# A nanobody against a Frankiaceae HicB family protein

The starting design is a nanobody (VHH) that sits across a strand and a helix of its target, a HicB family protein from Frankiaceae. All structures and binding effects described here are predicted by computation rather than measured in a laboratory.

Target sequence: MSASPGVAGTARLISMERAARLTAVVTHEGDWYVARALEVEVTSQGASVEESLANLREALELYFEDQPFPVTAADGPIVAPLDIRLSA

Starting nanobody: QVQLQESGGGLVQPGGSLRLSCAASGSFSSILKMGWYRQDPGKGRELVALIRSDGSTKYAGSVKGRFTISRDNAKNTVYLEMSSLKPEDTAVYYCNALVRLSPNSVTAFWGQGTQVTVSS

Predicted complex (target, then binder):
Amino acid sequence: MSASPGVAGTARLISMERAARLTAVVTHEGDWYVARALEVEVTSQGASVEESLANLREALELYFEDQPFPVTAADGPIVAPLDIRLSA
Amino acid sequence: QVQLQESGGGLVQPGGSLRLSCAASGSFSSILKMGWYRQDPGKGRELVALIRSDGSTKYAGSVKGRFTISRDNAKNTVYLEMSSLKPEDTAVYYCNALVRLSPNSVTAFWGQGTQVTVSS
């Protein structure tokens, strides 16, 4: 069995669906939860964290329905907390 | 910041027709896409039809040939002409808009939904 996936020039029938991972951040803003993607500037909102994420997923699927989807799994954003000092 | 107002839902017999409307208002630079989703109780929302800024369209296979989406750019309004309606089309229909609010901000908004019921 070949260690090399897919030989160049070989046509295959493949699934047109594939899963992709993007990173979302949710913030509580007034009575709403706002979900925003980090890899693209797309947002949506909902009345709960779960609703805001579901709405964002649909927004991202709509955003990408007619354009190439990035395939860069190794280059996802890094989310890190920072501790800073402030005057009292 | 953007409001979507749906109208045109109601009760109709099988084989009947309805026209849904959705008007977008508020502060935005442009509308990238508008469309219609529908949802049965206990199920996820499914895309019904969408129209892109260049006027091109996309339809779910289950409605192709029976439904037509169109847009009036002057009114920022999208329409869904539904014909040959079947009981399976019964759902809450939600308008959706993907909107550019600023050069680096794209946001999706959904309407509150309008009920379509197809029943004898």

Numbering runs sequentially along each chain, not by an antibody scheme. In the nanobody's CDR3 loop, Val106 and Ala108 pair backbone to backbone with the target's Glu41 to Thr43 stretch. Binder Leu98 and Trp110 rest against the target helix, while framework Arg45 reaches Asn55 and Glu58 on that helix. At its end, target Glu65 and Asp66 meet a basic cluster formed by binder Lys33, Arg52 and Lys58.

Each step mutates the working design, meaning the best nanobody so far, and is compared with it.

## CDR3 along the strand and helix

V106I weakens predicted binding. Isoleucine keeps valine's backbone hydrogen bonds and adds packing against target Val42 and Tyr63, but binder Arg45 loses its hydrogen bond to target Asn55. The extra nonpolar contact may not repay the disturbance elsewhere, and Val106 stays.

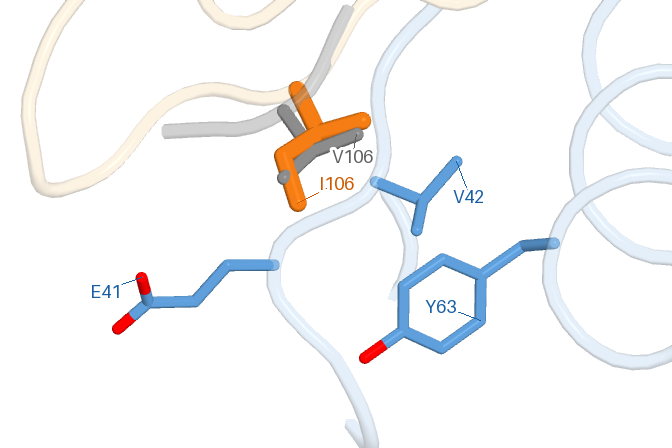
V106I beside target Glu41, Val42 and Tyr63, with the old side chain in gray, the new in orange and the target's residues in blue. In every panel, a dashed line is a polar contact in that particular model; the discussion ignores those that don't recur across predictions.

In the modelled complex, the S105A variant binds less favorably than the working design. Binder Ser105 only grazes target Glu41, yet without its hydroxyl the nanobody cannot be placed reliably. So slight a contact does not explain the result.

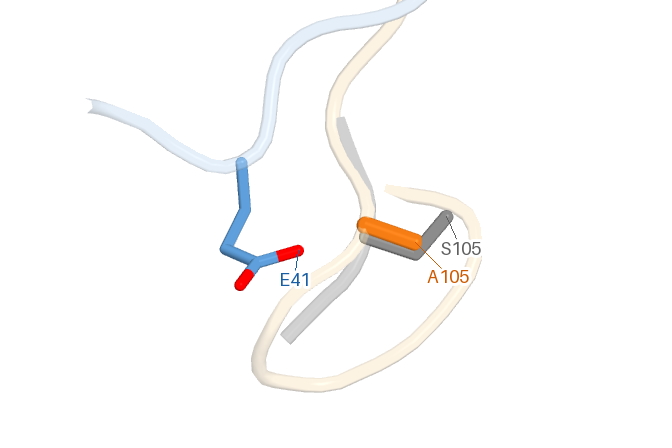
S105A near target Glu41, with the variant laid onto the earlier design's pose.

N104H, placed in the working design, shifts computed binding unfavorably. Asparagine hardly reaches target Glu41, whereas histidine lies against it and forms a hydrogen bond. However, binder Arg45 lets go of its polar links to target Asn55 and Glu58, and binder Ala108 loses its bond to target Ser44. These losses plausibly outweigh the local gain.

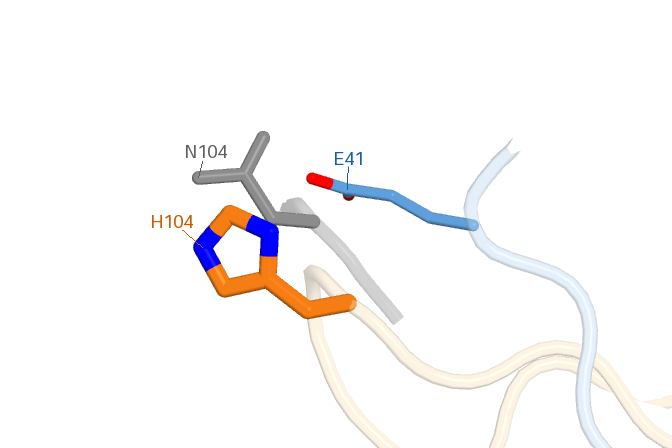
N104H beside target Glu41.

With L98I, the nanobody is predicted to bind far more loosely. Leucine rests on target Tyr63, but its isomer leaves no dependable binding arrangement. Isoleucine branches closer to the backbone, so shape appears to matter here as well as hydrophobicity.

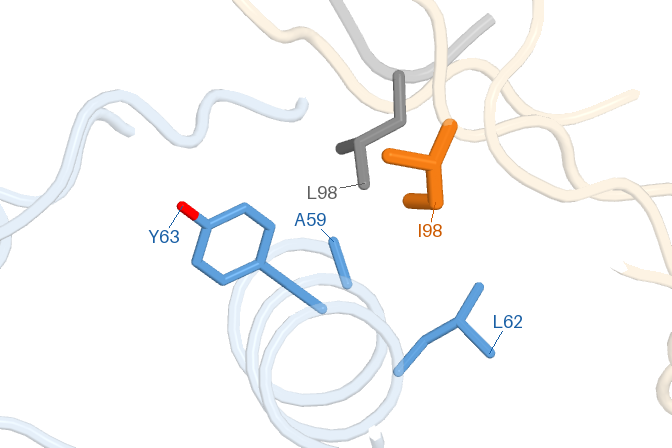
L98I among target Ala59, Leu62 and Tyr63.

N96Y is a predicted setback. Tyrosine turns a marginal contact with target Leu62 into packing, but the nanobody shifts and its Ala108 loses the bond to target Ser44. The rigid ring may fit only by displacing its surroundings. The starting sequence remains the working design.

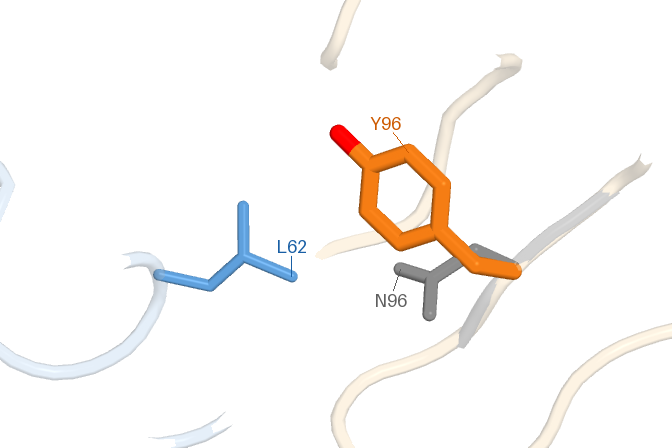
N96Y near target Leu62, with the old binder laid onto the new pose.

## The helix face and its neighboring strand

Owing to M34A+L50Y+N96M, the modelled complex strengthens. Binder Met96 packs against target Leu62, which asparagine only brushed. Binder Tyr50 keeps leucine's contact with target Glu65, adds a hydrogen bond to it and also reaches Leu62. Binder position 34 has no steady target contact before or after. Nearby, binder Leu98 extends its packing to target Ala59 and Leu62. Fuller coverage of the helix is a plausible cause, though this step cannot credit any one mutation. All three are carried forward.

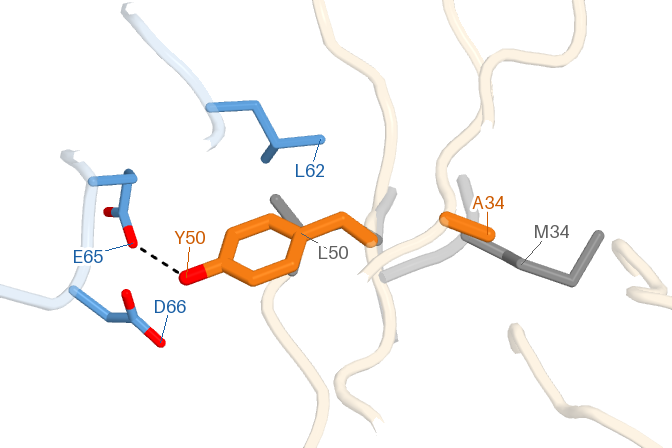
L50Y and M34A, with target Leu62, Glu65 and Asp66.

T107S has essentially no effect on predicted binding. Serine gives up threonine's packing against target Thr43 and forms hydrogen bonds to that residue's side chain and backbone. The exchange seems even, and Thr107 is retained.

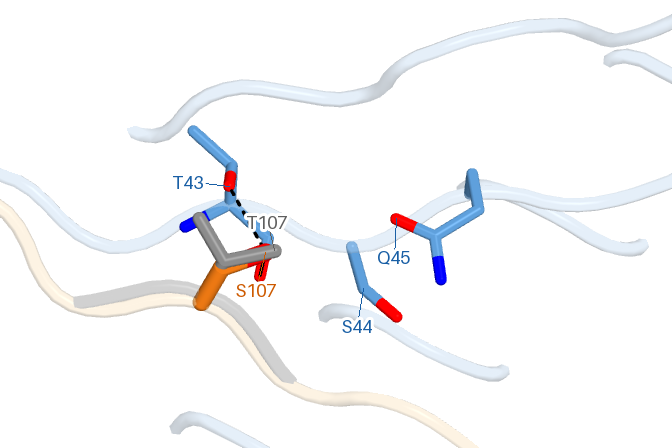
T107S alongside target Thr43, Ser44 and Gln45.

The Y50R+K58R+L98F variant is computed to bind far less favorably than the working design. Both arginines form salt bridges to target Glu65, as Lys58 did, and phenylalanine touches the same helix residues as leucine. Hydrogen bonds disappear between binder Lys33 and the backbone of target Tyr63, and between binder Ala108 and target Gln45. Crowding is possible, but no single mutation can be blamed.

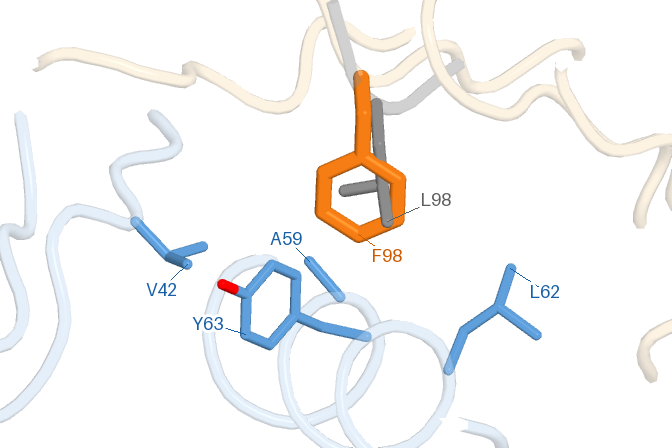
L98F among target Val42, Ala59, Leu62 and Tyr63.

Placing V106W in the working design leaves predicted binding about where it was. The backbone pairing survives and the indole reaches target Tyr63, while binder Leu98 loses contact with target Ala59. As with isoleucine, added packing from this position brings no net benefit, so valine stays.

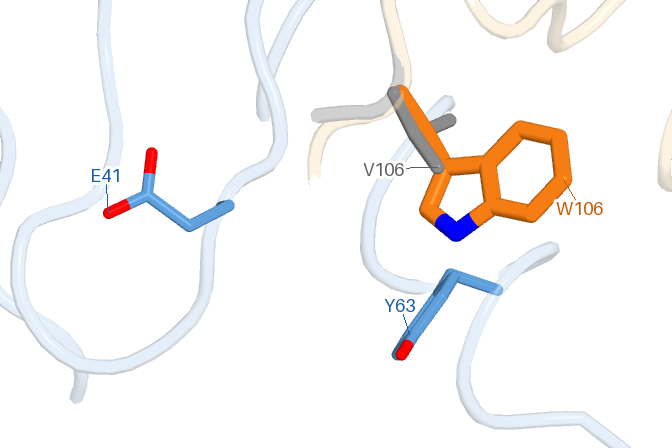
V106W with target Glu41 and Tyr63.

With L98F+S105V+A108L, the nanobody is expected to bind much more loosely. The original residues supply helix packing at 98, a glancing contact at 105 and strand pairing at 108. With all three changed, no reliable placement emerges, and their separate effects cannot be told apart.

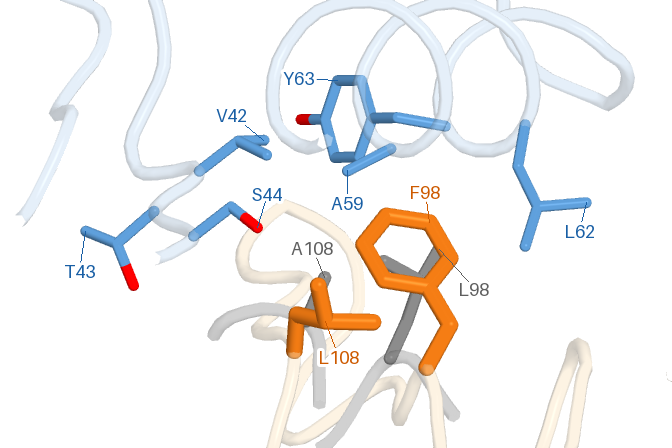
L98F and A108L with target Val42, Thr43, Ser44, Ala59, Leu62 and Tyr63.

M96N is a large computed setback. Restoring asparagine all but removes the packing against target Leu62, and the nanobody shifts. This reversal isolates Met96 as an important part of the earlier triple mutation. Together with the tyrosine result, it suggests that the site suits a flexible, nonpolar side chain.

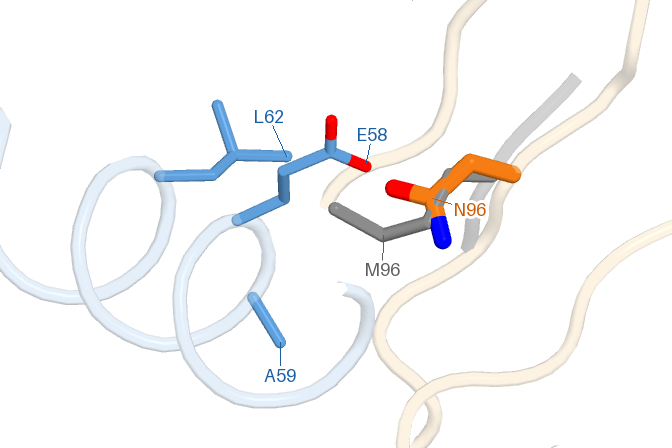
M96N near target Glu58, Ala59 and Leu62.

A108D greatly weakens predicted binding. Alanine's backbone bonds to target Thr43, Ser44 and Gln45, whereas the aspartate variant has no trustworthy pose. A likely reason is the cost of burying a charge between the target's strand and helix.

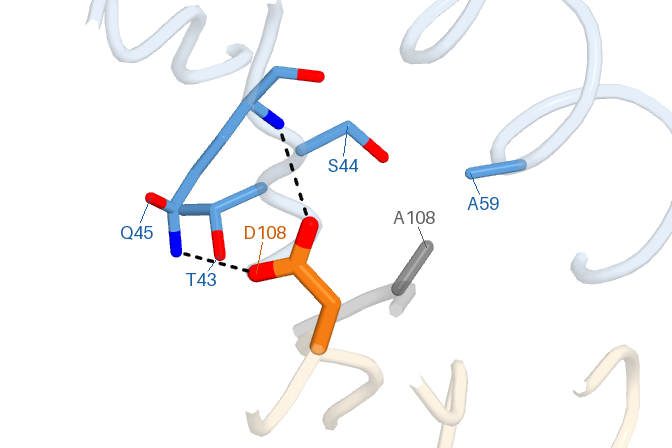
A108D with target Thr43, Ser44, Gln45 and Ala59.

In the modelled complex, the A108Y variant binds about as favorably as the working design. Tyrosine preserves the backbone bonds, lies against target Ser44, Glu58, Ala59 and Leu62, and hydrogen-bonds to Glu58. Binder Lys33 and Arg45, however, lose their bonds to target Tyr63 and Asn55, which may cancel the gain. There appears to be room for a ring, but Ala108 is kept.

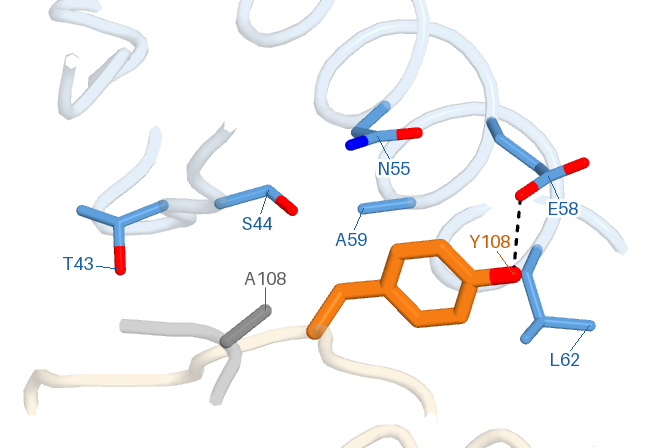
A108Y among target Thr43, Ser44, Asn55, Glu58, Ala59 and Leu62.

S105Y shifts computed binding sharply for the worse. As with alanine, replacing this serine leaves the nanobody without a reliable position. Its faint contact with target Glu41 offers no explanation, although serine might help the loop hold its shape.

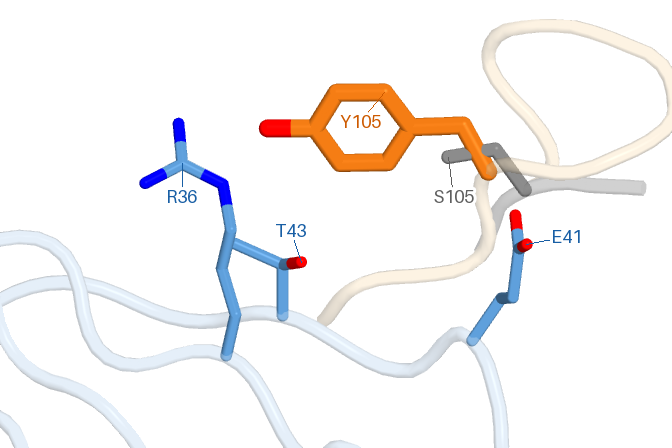
S105Y near target Arg36, Glu41 and Thr43, with the variant laid onto the earlier design's pose.

With L98F+N104S+A108W, predicted binding is far looser. No convincing complex remains to show the former helix packing of binder Leu98 or the strand pairing of Ala108. The two new rings may compete for space, but the serine's part is not separated from theirs.

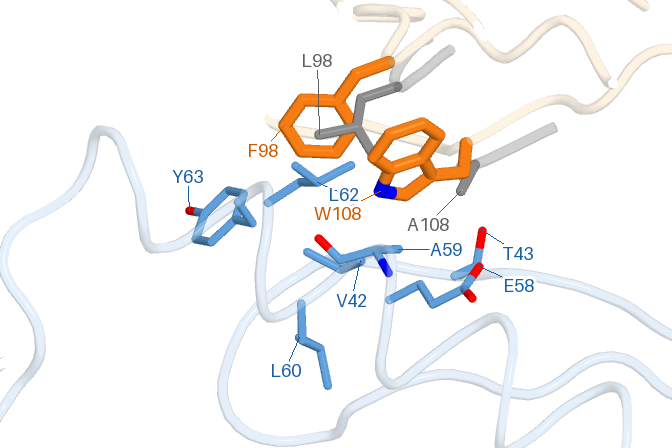
A108W and L98F with target Val42, Thr43, Glu58, Ala59, Leu60, Leu62 and Tyr63.

L98R is a major predicted setback. Leucine covers target Ala59, Leu62 and Tyr63, while the arginine variant cannot be confidently placed. A long, charged side chain probably suits this nonpolar patch poorly. The working design still carries only M34A+L50Y+N96M.

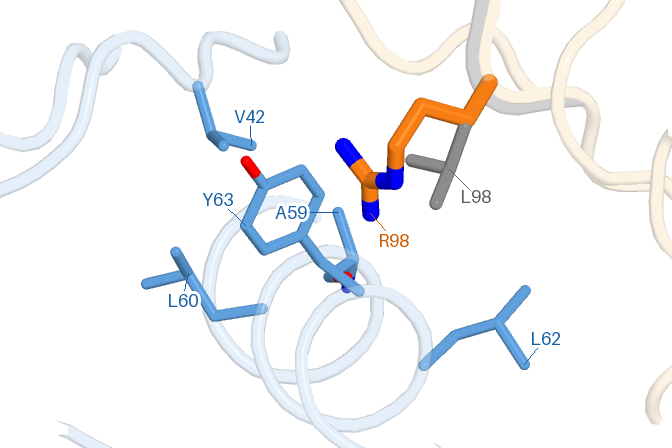
L98R with target Val42, Ala59, Leu60, Leu62 and Tyr63, the variant laid onto the earlier design's pose.

## CDR2 and the tip of CDR3

Owing to Y50L, the computed complex strengthens. Leucine keeps the packing against target Leu62 and Glu65 and gives up tyrosine's hydrogen bond to Glu65. That bond is evidently dispensable, and the smaller side chain may fit more easily. A mutation within a favorable group thus need not be favorable itself. Leu50 is carried forward.

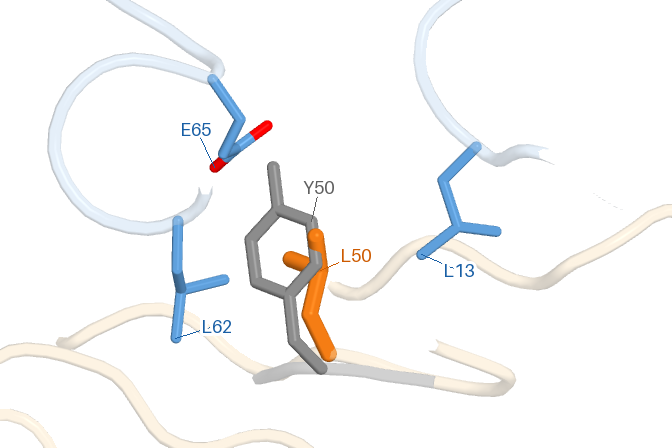
Y50L with target Leu13, Leu62 and Glu65, the old binder laid onto the new pose.

N104D improves predicted binding. Both asparagine and aspartate only skim target Glu41, so the contacts do not explain the gain, particularly as the new charge lies near another acid. Asp104 joins the working design.

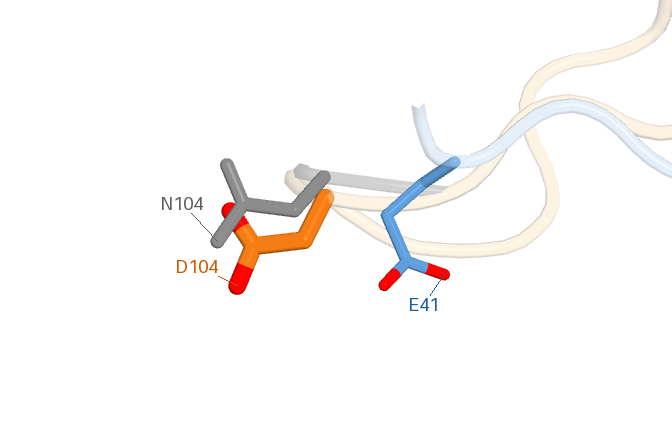
N104D near target Glu41.

The K58P variant is modelled to bind less favorably than the working design. By this stage, binder Lys58 rests against target Leu13 instead of pairing with Glu65. Proline nearly loses that contact, and binder Leu50 also comes away from Leu13. Its short reach and constrained backbone may both contribute, and Lys58 stays.

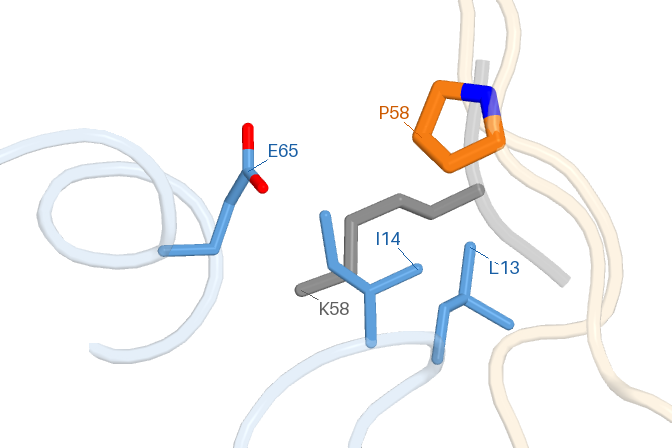
K58P with target Leu13, Ile14 and Glu65.

## The interface as a whole

The best design overall carries M34A+N96M+N104D. It is predicted to bind far better than the starting nanobody, with moderate confidence in the modelled interface.

Final nanobody: QVQLQESGGGLVQPGGSLRLSCAASGSFSSILKAGWYRQDPGKGRELVALIRSDGSTKYAGSVKGRFTISRDNAKNTVYLEMSSLKPEDTAVYYCMALVRLSPDSVTAFWGQGTQVTVSS

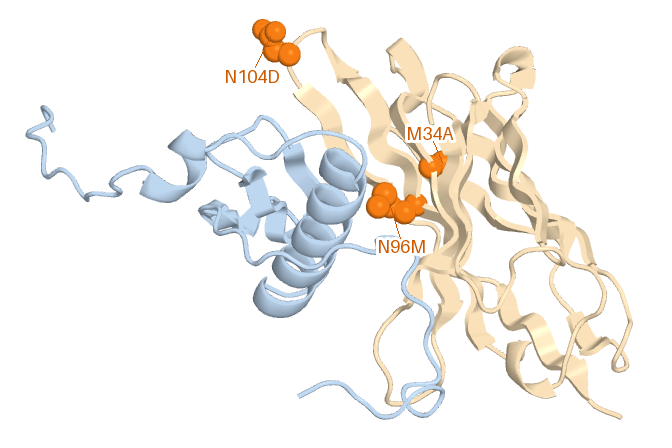
The whole final complex, with the target pale blue, the binder pale orange and the side chains that differ from the start as orange spheres.

The predictions favor a binder that covers target Ala59, Leu62 and Tyr63 with well-fitted nonpolar side chains, namely flexible methionine at 96 and leucine at 98. Leucine is also preferred to tyrosine at binder position 50, where it meets target Leu13, Leu62 and Glu65. Around this center, binder Lys33 and Arg52 supply positive charge to target Glu65 and Asp66, binder Arg45 and Trp110 engage target Asn55 and Glu58, and binder Lys58 lies against target Leu13.

Along the target strand, binder positions 106 and 108 work mainly through their backbones, and valine and alanine suffice. Serine at 105 and aspartate at 104 are favored for reasons the contacts leave open. The predictions argue against isoleucine or arginine at 98, asparagine or tyrosine at 96, histidine at 104, isoleucine at 106, aspartate at 108 and proline at 58. Every combination containing Phe98 also fares badly. More generally, they discourage adding a local contact at the expense of established bonds elsewhere in the interface.